Q: The target is mannose-6-phosphate isomerase type II C-terminal domain-containing protein: MNVDSNEKVDRPWGYYINLYGDNNSGYRVKKIVVNVKGKLSLQSHDHRVEHWIIVKGEGRVIVGENCFSVGKGIHIYIPKKALHRIENIGEEDLELIETQIGDYLGEDDIIRYEDIYNRI

The starting binder is a nanobody: QVQLQESGGGVVGPGGSLRLACAFSGRTISTFLMAWFRQTPGEERDFVAAISRSGRKTSYGDFVEGRFTITRDNAKNTVNLQMNFLKPEDTADYYCAALLLSPPRQSSWYWGQGTQVTVSS

Predicted structure:
Amino acid sequence: MNVDSNEKVDRPWGYYINLYGDNNSGYRVKKIVVNVKGKLSLQSHDHRVEHWIIVKGEGRVIVGENCFSVGKGIHIYIPKKALHRIENIGEEDLELIETQIGDYLGEDDIIRYEDIYNRI
Amino acid sequence: QVQLQESGGGVVGPGGSLRLACAFSGRTISTFLMAWFRQTPGEERDFVAAISRSGRKTSYGDFVEGRFTITRDNAKNTVNLQMNFLKPEDTADYYCAALLLSPPRQSSWYWGQGTQVTVSS
């Protein structure tokens, strides 16, 4: 485990913390925190699947052909190449645990289709 | 009202080609991500291809294997799917779909009626 994996990585929508795993282990676990009114970009990944478990707050999710609302305790599976996005629709921070599984877990394995923050 | 109408489906032999078209109306196509899905009876829909609003980002389902190309023409309000080297496994109803991303709380998919592609061996 990388000692530095517990530091916050700030993003326009909130932050994440790498908790466990890396590219060598074939998995990575993150805690993701999305600010009120925040949302991630619409994206897909070629080489990994993701599992999301909502642990706090309320979200609106796009996964593949589906759009739906989620709250605490809900699990979402994201297949390889599936379009996905989560948005905070609640009155408090939205928190989820993301487990990535795949043969390549580099942060460059991302296609961003729409990004309201324009990654200034 | 957003409306999507597919065309270009038909019957073709293995190894053949078809070009599907999707006419988009009711709103400006440039504000939507566009995609193609397919479905065989009794199965879940499969993702075929997606193209970003600007056309600069595309993605394809694994089964495409480089054989299909999605394009869009925002001036003509159209999206196309060029399908080459067709296999019997590609037989399905093909649906054009549009994803509204803004405002985010109202994100949703709009669907066409589908066009049938049959690849007979």
């Amino acid at each position: 485990m990388n000692v530095d994996s517990n530091e916050k990585v700030d993003r326009p929508w909130g932050y994440y913390i790498n908790l466990y795993g890396d590219n060598n282990s074939g998995y990575r676990v993150k805690k993701i925190v999305v600010n009120v009114k925040g949302k991630l970009s619409l994206q897909s990944h070629d080489h990994r699947v993701e599992h999301w478990i909502i642990v706090k707050g309320e979200g609106r999710v796009i996964v593949g052909e589906n759009c739906f609302s989620v709250g605490k305790g809900i699990h979402i599976y994201i297949p390889k190449k599936a379009l996905h996005r989560i948005e905070n629709i609640g009155e408090e921070d939205l928190e989820l645990i993301e487990t990535q599984i795949g043969d390549y877990l580099g942060e460059d394995d991302i296609i961003r289709y729409e990004d309201i923050y324009n990654r200034i | 009202q957003v409306q999507l109408q597919e065309s270009g489906g038909g019957v073709v032999g293995p190894g053949g080609s078809l070009r599907l078209a999707c006419a988009f109306s009711g709103r400006t196509i440039s504000t939507f991500l566009m995609a193609w899905f397919r479905q065989t009876p009794g199965e879940e829909r499969d993702f075929v291809a997606a193209i970003s609003r600007s056309g600069r980002k595309t993605s394809y389902g694994d089964f495409v294997e480089g054989r299909f190309t999605i394009t869009r023409d925002n001036a003509k309000n159209t999206v196309n799917l060029q399908m080459n080297f067709l296999k019997p496994e590609d037989t399905a109803d093909y649906y054009c779909a549009a994803l509204l991303l803004s405002p985010p709380r109202q994100s949703s998919w709009y669907w066409g009626q589908g066009t049938q592609v049959t690849v007979s061996s």

All structures and binding effects here are computed predictions, not measurements.

Numbering each chain sequentially, binder L101 in CDR3 rests against target L42 and E114. How does predicted affinity change with L101P?

A: It falls sharply, so the starting design remains the running best. The mutant cannot be placed reliably on the target. Proline shortens the side chain and restricts the backbone, which may not suit the loop as it stands.

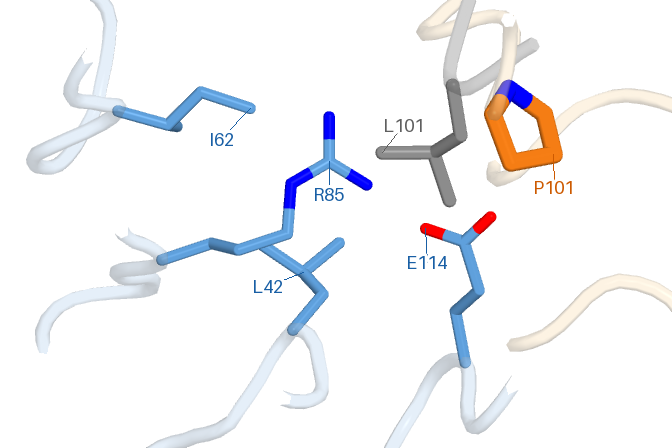
L101P with target L42, I62, R85 and E114; the old side chain is gray, the new one orange and target residues blue. Dashes in these pictures mark polar contacts in a single prediction; the text goes by what most predictions agree on, which may be fewer bonds.

Q: Binder K57 in CDR2 grazes target R112 and Y113. What consequence does K57D have for binding?

A: Predicted binding becomes weaker, so lysine stays. No dependable binding geometry emerges, leaving it unclear whether the shorter reach or the reversed charge is responsible.

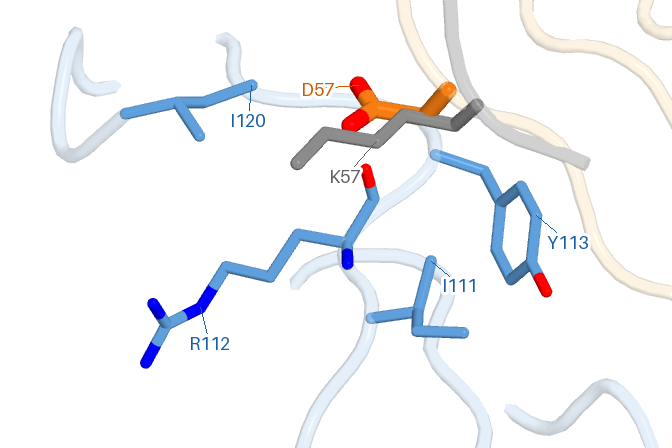
K57D with target I111, R112, Y113 and I120.

Q: Binder S59 in CDR2 lies against target Y113 and hydrogen-bonds to it, while Q106 in CDR3 has no stable contact. Briefly: S59G plus Q106L, and binding?

A: The pair greatly improves predicted binding, giving a new running best. G59 only brushes target I111 and Y113, and L106 meets target R60. Binder F37 gains target G64, and binder F47 and A50 reach target L83, while CDR3 gives up contacts with target K39 and I89. Removing serine's side chain may let this face settle closer, though the two substitutions are not separated here.

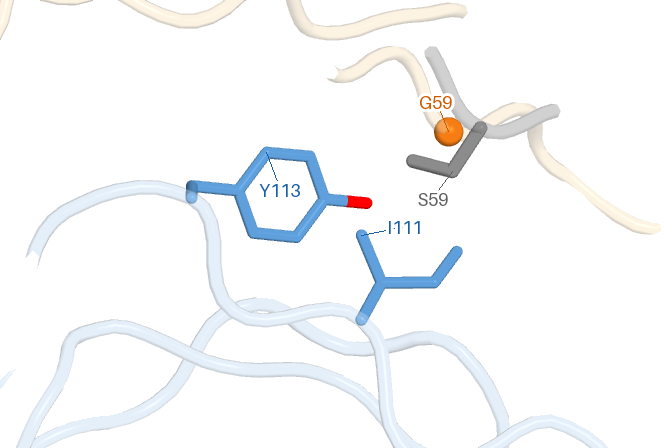
S59G with target I111 and Y113.

Q: Binder K57 now lies against target I111 and Y113. Does K57Y enhance affinity over the running best?

A: No, predicted affinity is diminished, and lysine stays. Tyrosine contacts target I120 instead. A slender, flexible chain may fit beside I111 and Y113 better than a rigid ring.

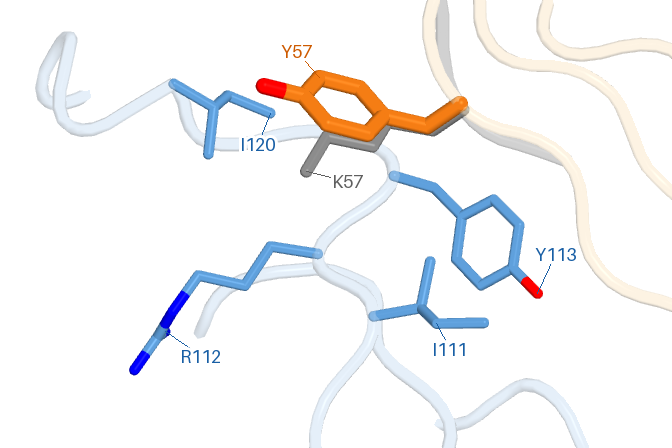
K57Y with target I111, R112, Y113 and I120.

Q: Binder L99 in CDR3 sits against target L42 and I62. How should L99I rank against the running best?

A: About level in predicted binding, so leucine is kept. Isoleucine only skims target I62 and C67, and binder K57 loses target Y113. Gains elsewhere may compensate, including a salt bridge from binder R45 to target E65.

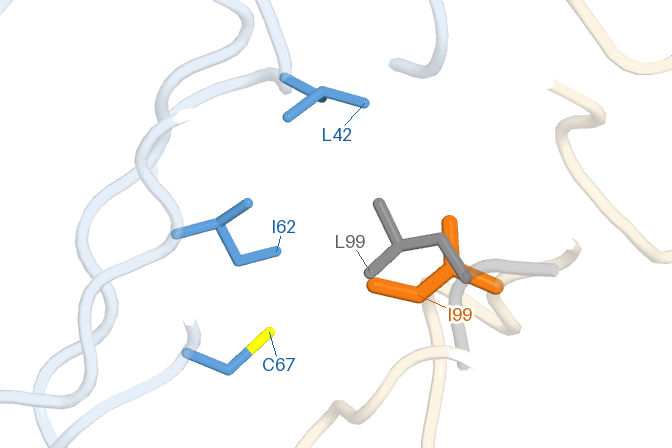
L99I with target L42, I62 and C67.

Q: Binder A50 in CDR2 touches target L83, while binder L101 and L106 touch target E114 and R60, respectively. Imagine a mutant differing only by A50V, L101W and L106Q. How would its affinity compare?

A: Predicted affinity is much lower, so none is kept. V50 adds target Y113, W101 spreads across target E114, D115 and I116, and Q106 still meets R60. However, binder S52 and K57 lose Y113. Added bulk may displace CDR2, but no single substitution can be blamed.

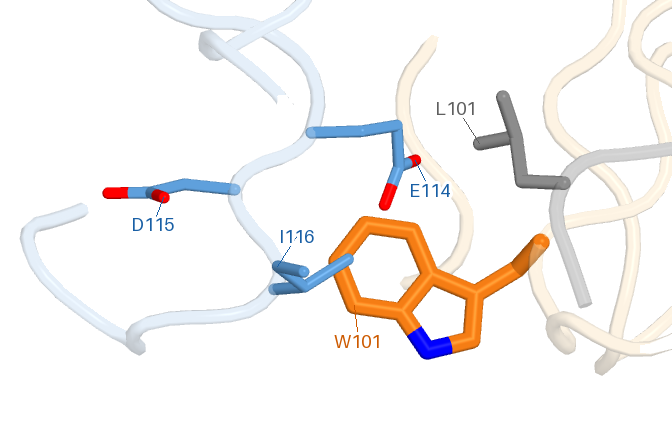
L101W with target E114, D115 and I116, the old binder laid onto the new pose.

Q: Binder L99 still contacts target L42 and I62. Describe the change in predicted affinity with L99E.

A: It falls steeply, and leucine stays. There is no reliable bound arrangement to inspect, but burying a carboxylate against two hydrophobic side chains is probably costly.

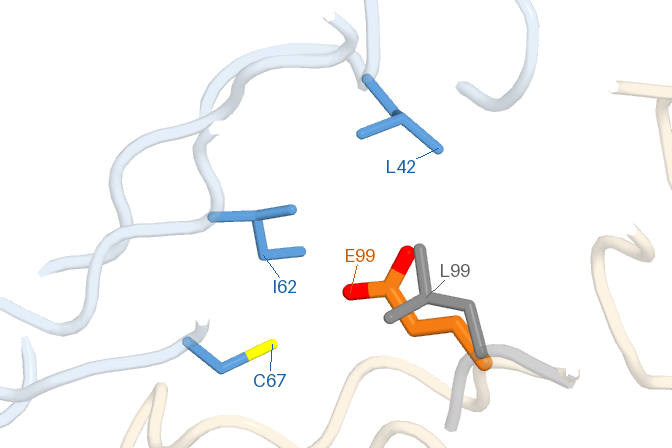
L99E laid onto the earlier design's pose, with target L42, I62 and C67.

Q: What consequence does L99W have at that same L42 and I62 patch?

A: Modelled binding becomes much weaker, so leucine again stays. This mutant also lacks a trustworthy placement. Tryptophan is hydrophobic but probably too large, given that isoleucine is tolerated.

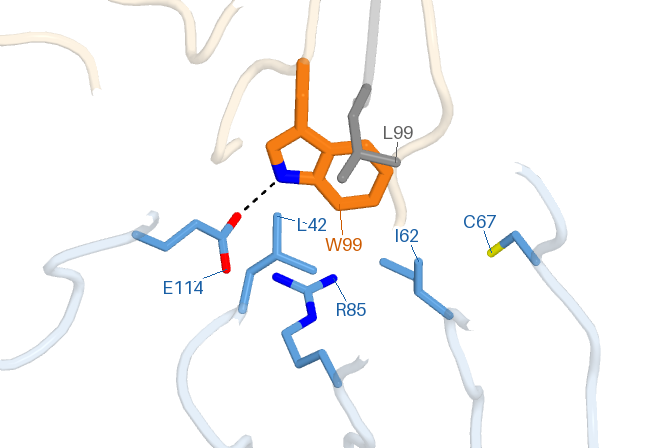
L99W with target L42, I62, C67, R85 and E114.

Q: Binder G59 lightly touches target I111 and Y113. Briefly: G59A and binding?

A: It severely impairs predicted binding, so glycine stays. Alanine presses on Y113, while binder F37 loses target G64 and binder F47 and A50 lose target L83. Those contacts arrived with the mutant that introduced glycine, suggesting that even a methyl group props the surfaces apart.

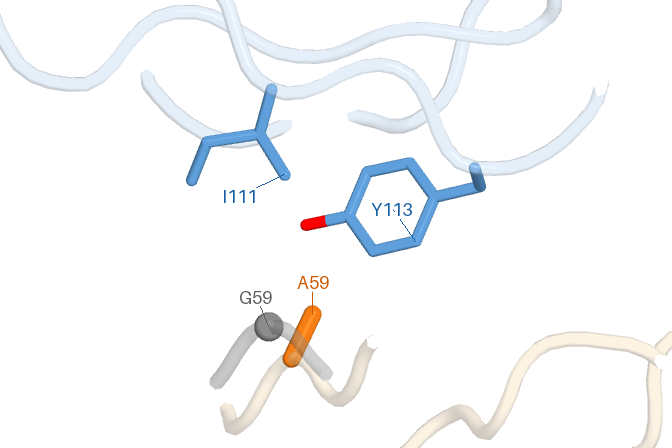
G59A with target I111 and Y113.

Q: Binder L106 leans on target R60. Does L106G show enhanced affinity?

A: No, predicted affinity is comparable, and leucine is retained. Glycine scarcely reaches R60, but binder L101 gains a backbone hydrogen bond with target R85, and binder S102 hydrogen-bonds to target K39. The side chain at 106 appears dispensable, which points toward S59G as the main source of the earlier gain.

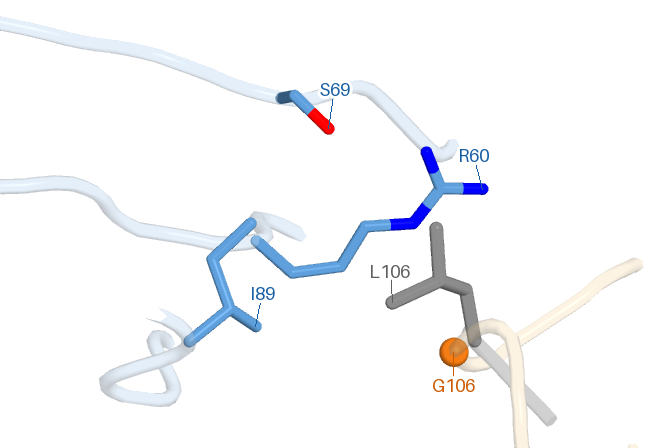
L106G with target R60, S69 and I89.

Q: Binder R105 in CDR3 has no lasting target contact. Where should R105G rank against the running best?

A: Above it in predicted binding, so it becomes the running best. G105 makes a backbone hydrogen bond to target E87, although binder F47 and L106 lose target L83 and R60. Glycine's flexibility may allow a more favorable turn in the loop.

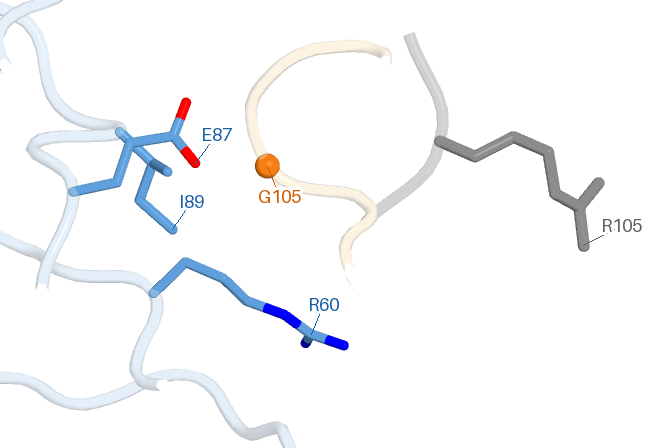
R105G with target R60, E87 and I89, the old binder laid onto the new pose.

Q: Binder L101 contacts target L42 and E114. S107, also in CDR3, touches target I62 and has a backbone hydrogen bond to target R60. Imagine changing only L101P and S107T. How would affinity compare?

A: It is predicted to be far lower, and the pair is dropped. T107 keeps serine's contacts and adds a hydrogen bond to target R85. But P101 makes no consistent contact, and binder R53 loses its hold on target E114, including a salt bridge. Releasing E114 plausibly outweighs the new bond.

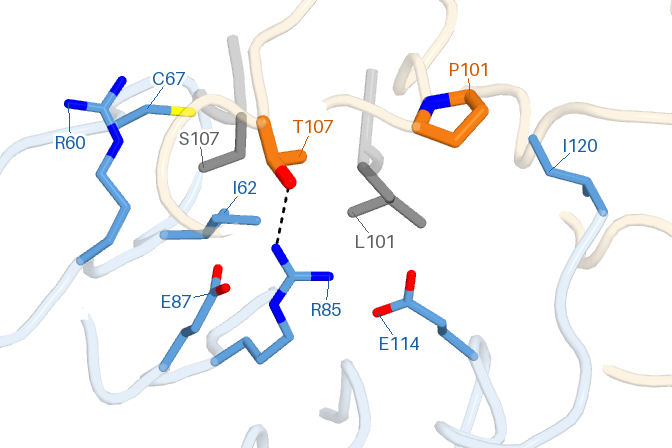
S107T and L101P with target R60, I62, R85 and E114.

Q: Binder G105 bonds to target E87. W109 in CDR3 hydrogen-bonds to the backbone of target G64 and lies against target E65 and L83. How does predicted affinity change with G105R plus W109F?

A: It falls greatly, so neither is adopted. R105 has no steady partner. F109 touches target G64, E65 and C67, but misses L83 and lacks the ring NH needed for the hydrogen bond. Both substitutions may contribute, since one undoes a gain, but the effect of W109F is not isolated.

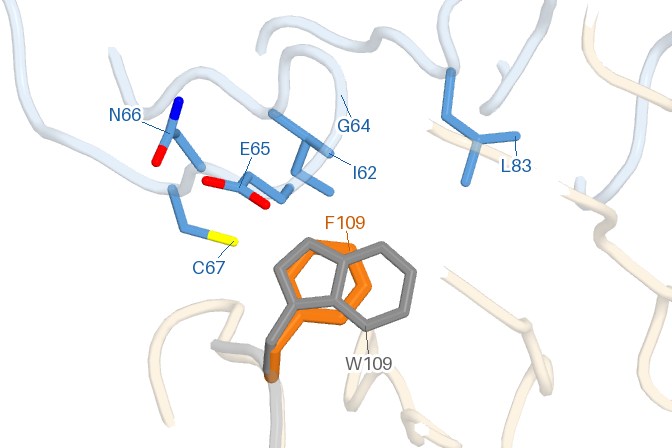
W109F with target G64, E65, C67 and L83.

Q: With binder L101 on target L42 and E114, and binder G105 bonded to target E87, what consequence do L101W and G105Y have?

A: Expected binding becomes far weaker, and the running best stands. W101 contacts target R85, E114, D115 and I116 but leaves L42. Y105 loses the E87 bond and merely grazes target K39. Two bulky rings may distort the loop, though their separate effects are unknown.

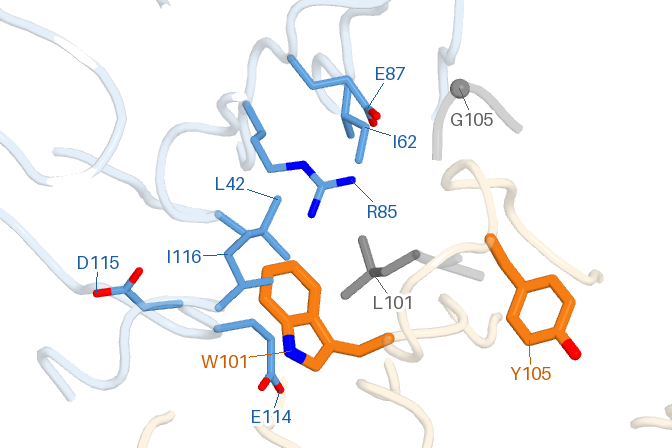
L101W and G105Y with target L42, R85, E87, E114, D115 and I116.

Q: Binder L100 in CDR3 has no stable contact, L101 touches target L42 and E114, and S107 engages target R60 and I62. Briefly: L100D, L101P and S107T together, and binding?

A: They improve predicted binding, and all three enter the running best. P101 touches E114 and makes backbone hydrogen bonds with target K39 and R85, and T107 also bonds to R85. Binder L99 loses L42, and binder G105 loses its bond to target E87.

Only L100D distinguishes this from the much poorer L101P and S107T mutant, so it makes the difference in this setting. Yet D100 has no steady target contact to explain that. It may favor another loop shape or suit an exposed position better than leucine.

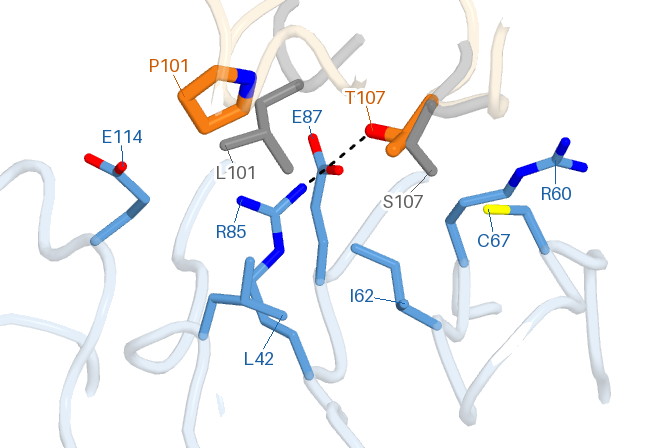
S107T and L101P with target L42, R60, I62, R85 and E114.

Q: Binder A50 touches target L83, and binder L106 touches target R60 and I89. Binder T107 rests on target I62 and bonds to target R60 and R85. Does the A50H, L106D and T107Q mutant show enhanced affinity?

A: No, predicted affinity is greatly diminished, and none is kept. H50 retains L83 and adds a hydrogen bond to target Y113, but D106 disengages and Q107 keeps only the backbone bond to R60. Binder F37 also loses target G64. Lost CDR3 packing and crowding at position 50 are both plausible causes.

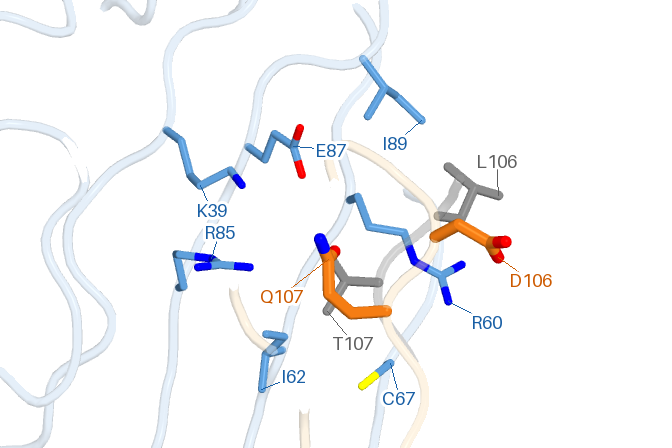
T107Q and L106D with target R60, I62, R85 and I89.

Q: Which design is best overall?

A: The one carrying S59G, L100D, L101P, R105G, Q106L and S107T. It is predicted to bind far better than the start, with a confidently modelled interface: QVQLQESGGGVVGPGGSLRLACAFSGRTISTFLMAWFRQTPGEERDFVAAISRSGRKTGYGDFVEGRFTITRDNAKNTVNLQMNFLKPEDTADYYCAALDPSPPGLTSWYWGQGTQVTVSS

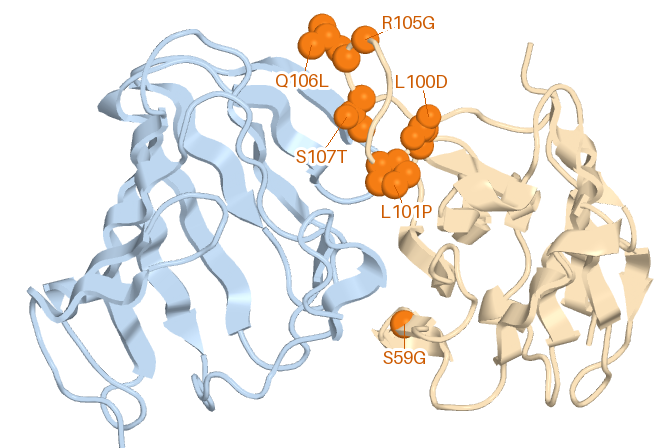
The final complex, with the target pale blue, the binder pale orange and side chains that differ from the start as orange spheres.

Q: What does this target want from a binder?

A: The predictions favor aromatic cover over target G64, E65 and L83, supplied by binder F37, F47, W109 and W111. Binder L33, S52 and K57 surround target Y113, while binder R53 and D62 form salt bridges with target E114 and K81. Of these, only K57 is varied alone, and lysine beats both aspartate and tyrosine.

They also favor glycine at binder positions 59 and 105, apparently for close approach and flexibility, and a leucine-sized hydrophobe at 99 against target I62. Binder P101 and T107 provide hydrogen bonds to target K39 and R85, but the pair is favored only alongside D100. Position 106 tolerates leucine or glycine.

The predictions argue against even a small side chain at 59, an acidic or oversized residue at 99, and proline at 101 on its own. Combinations that enlarge position 50, put tryptophan at 101 or replace W109 are also disfavored, even when they add contacts.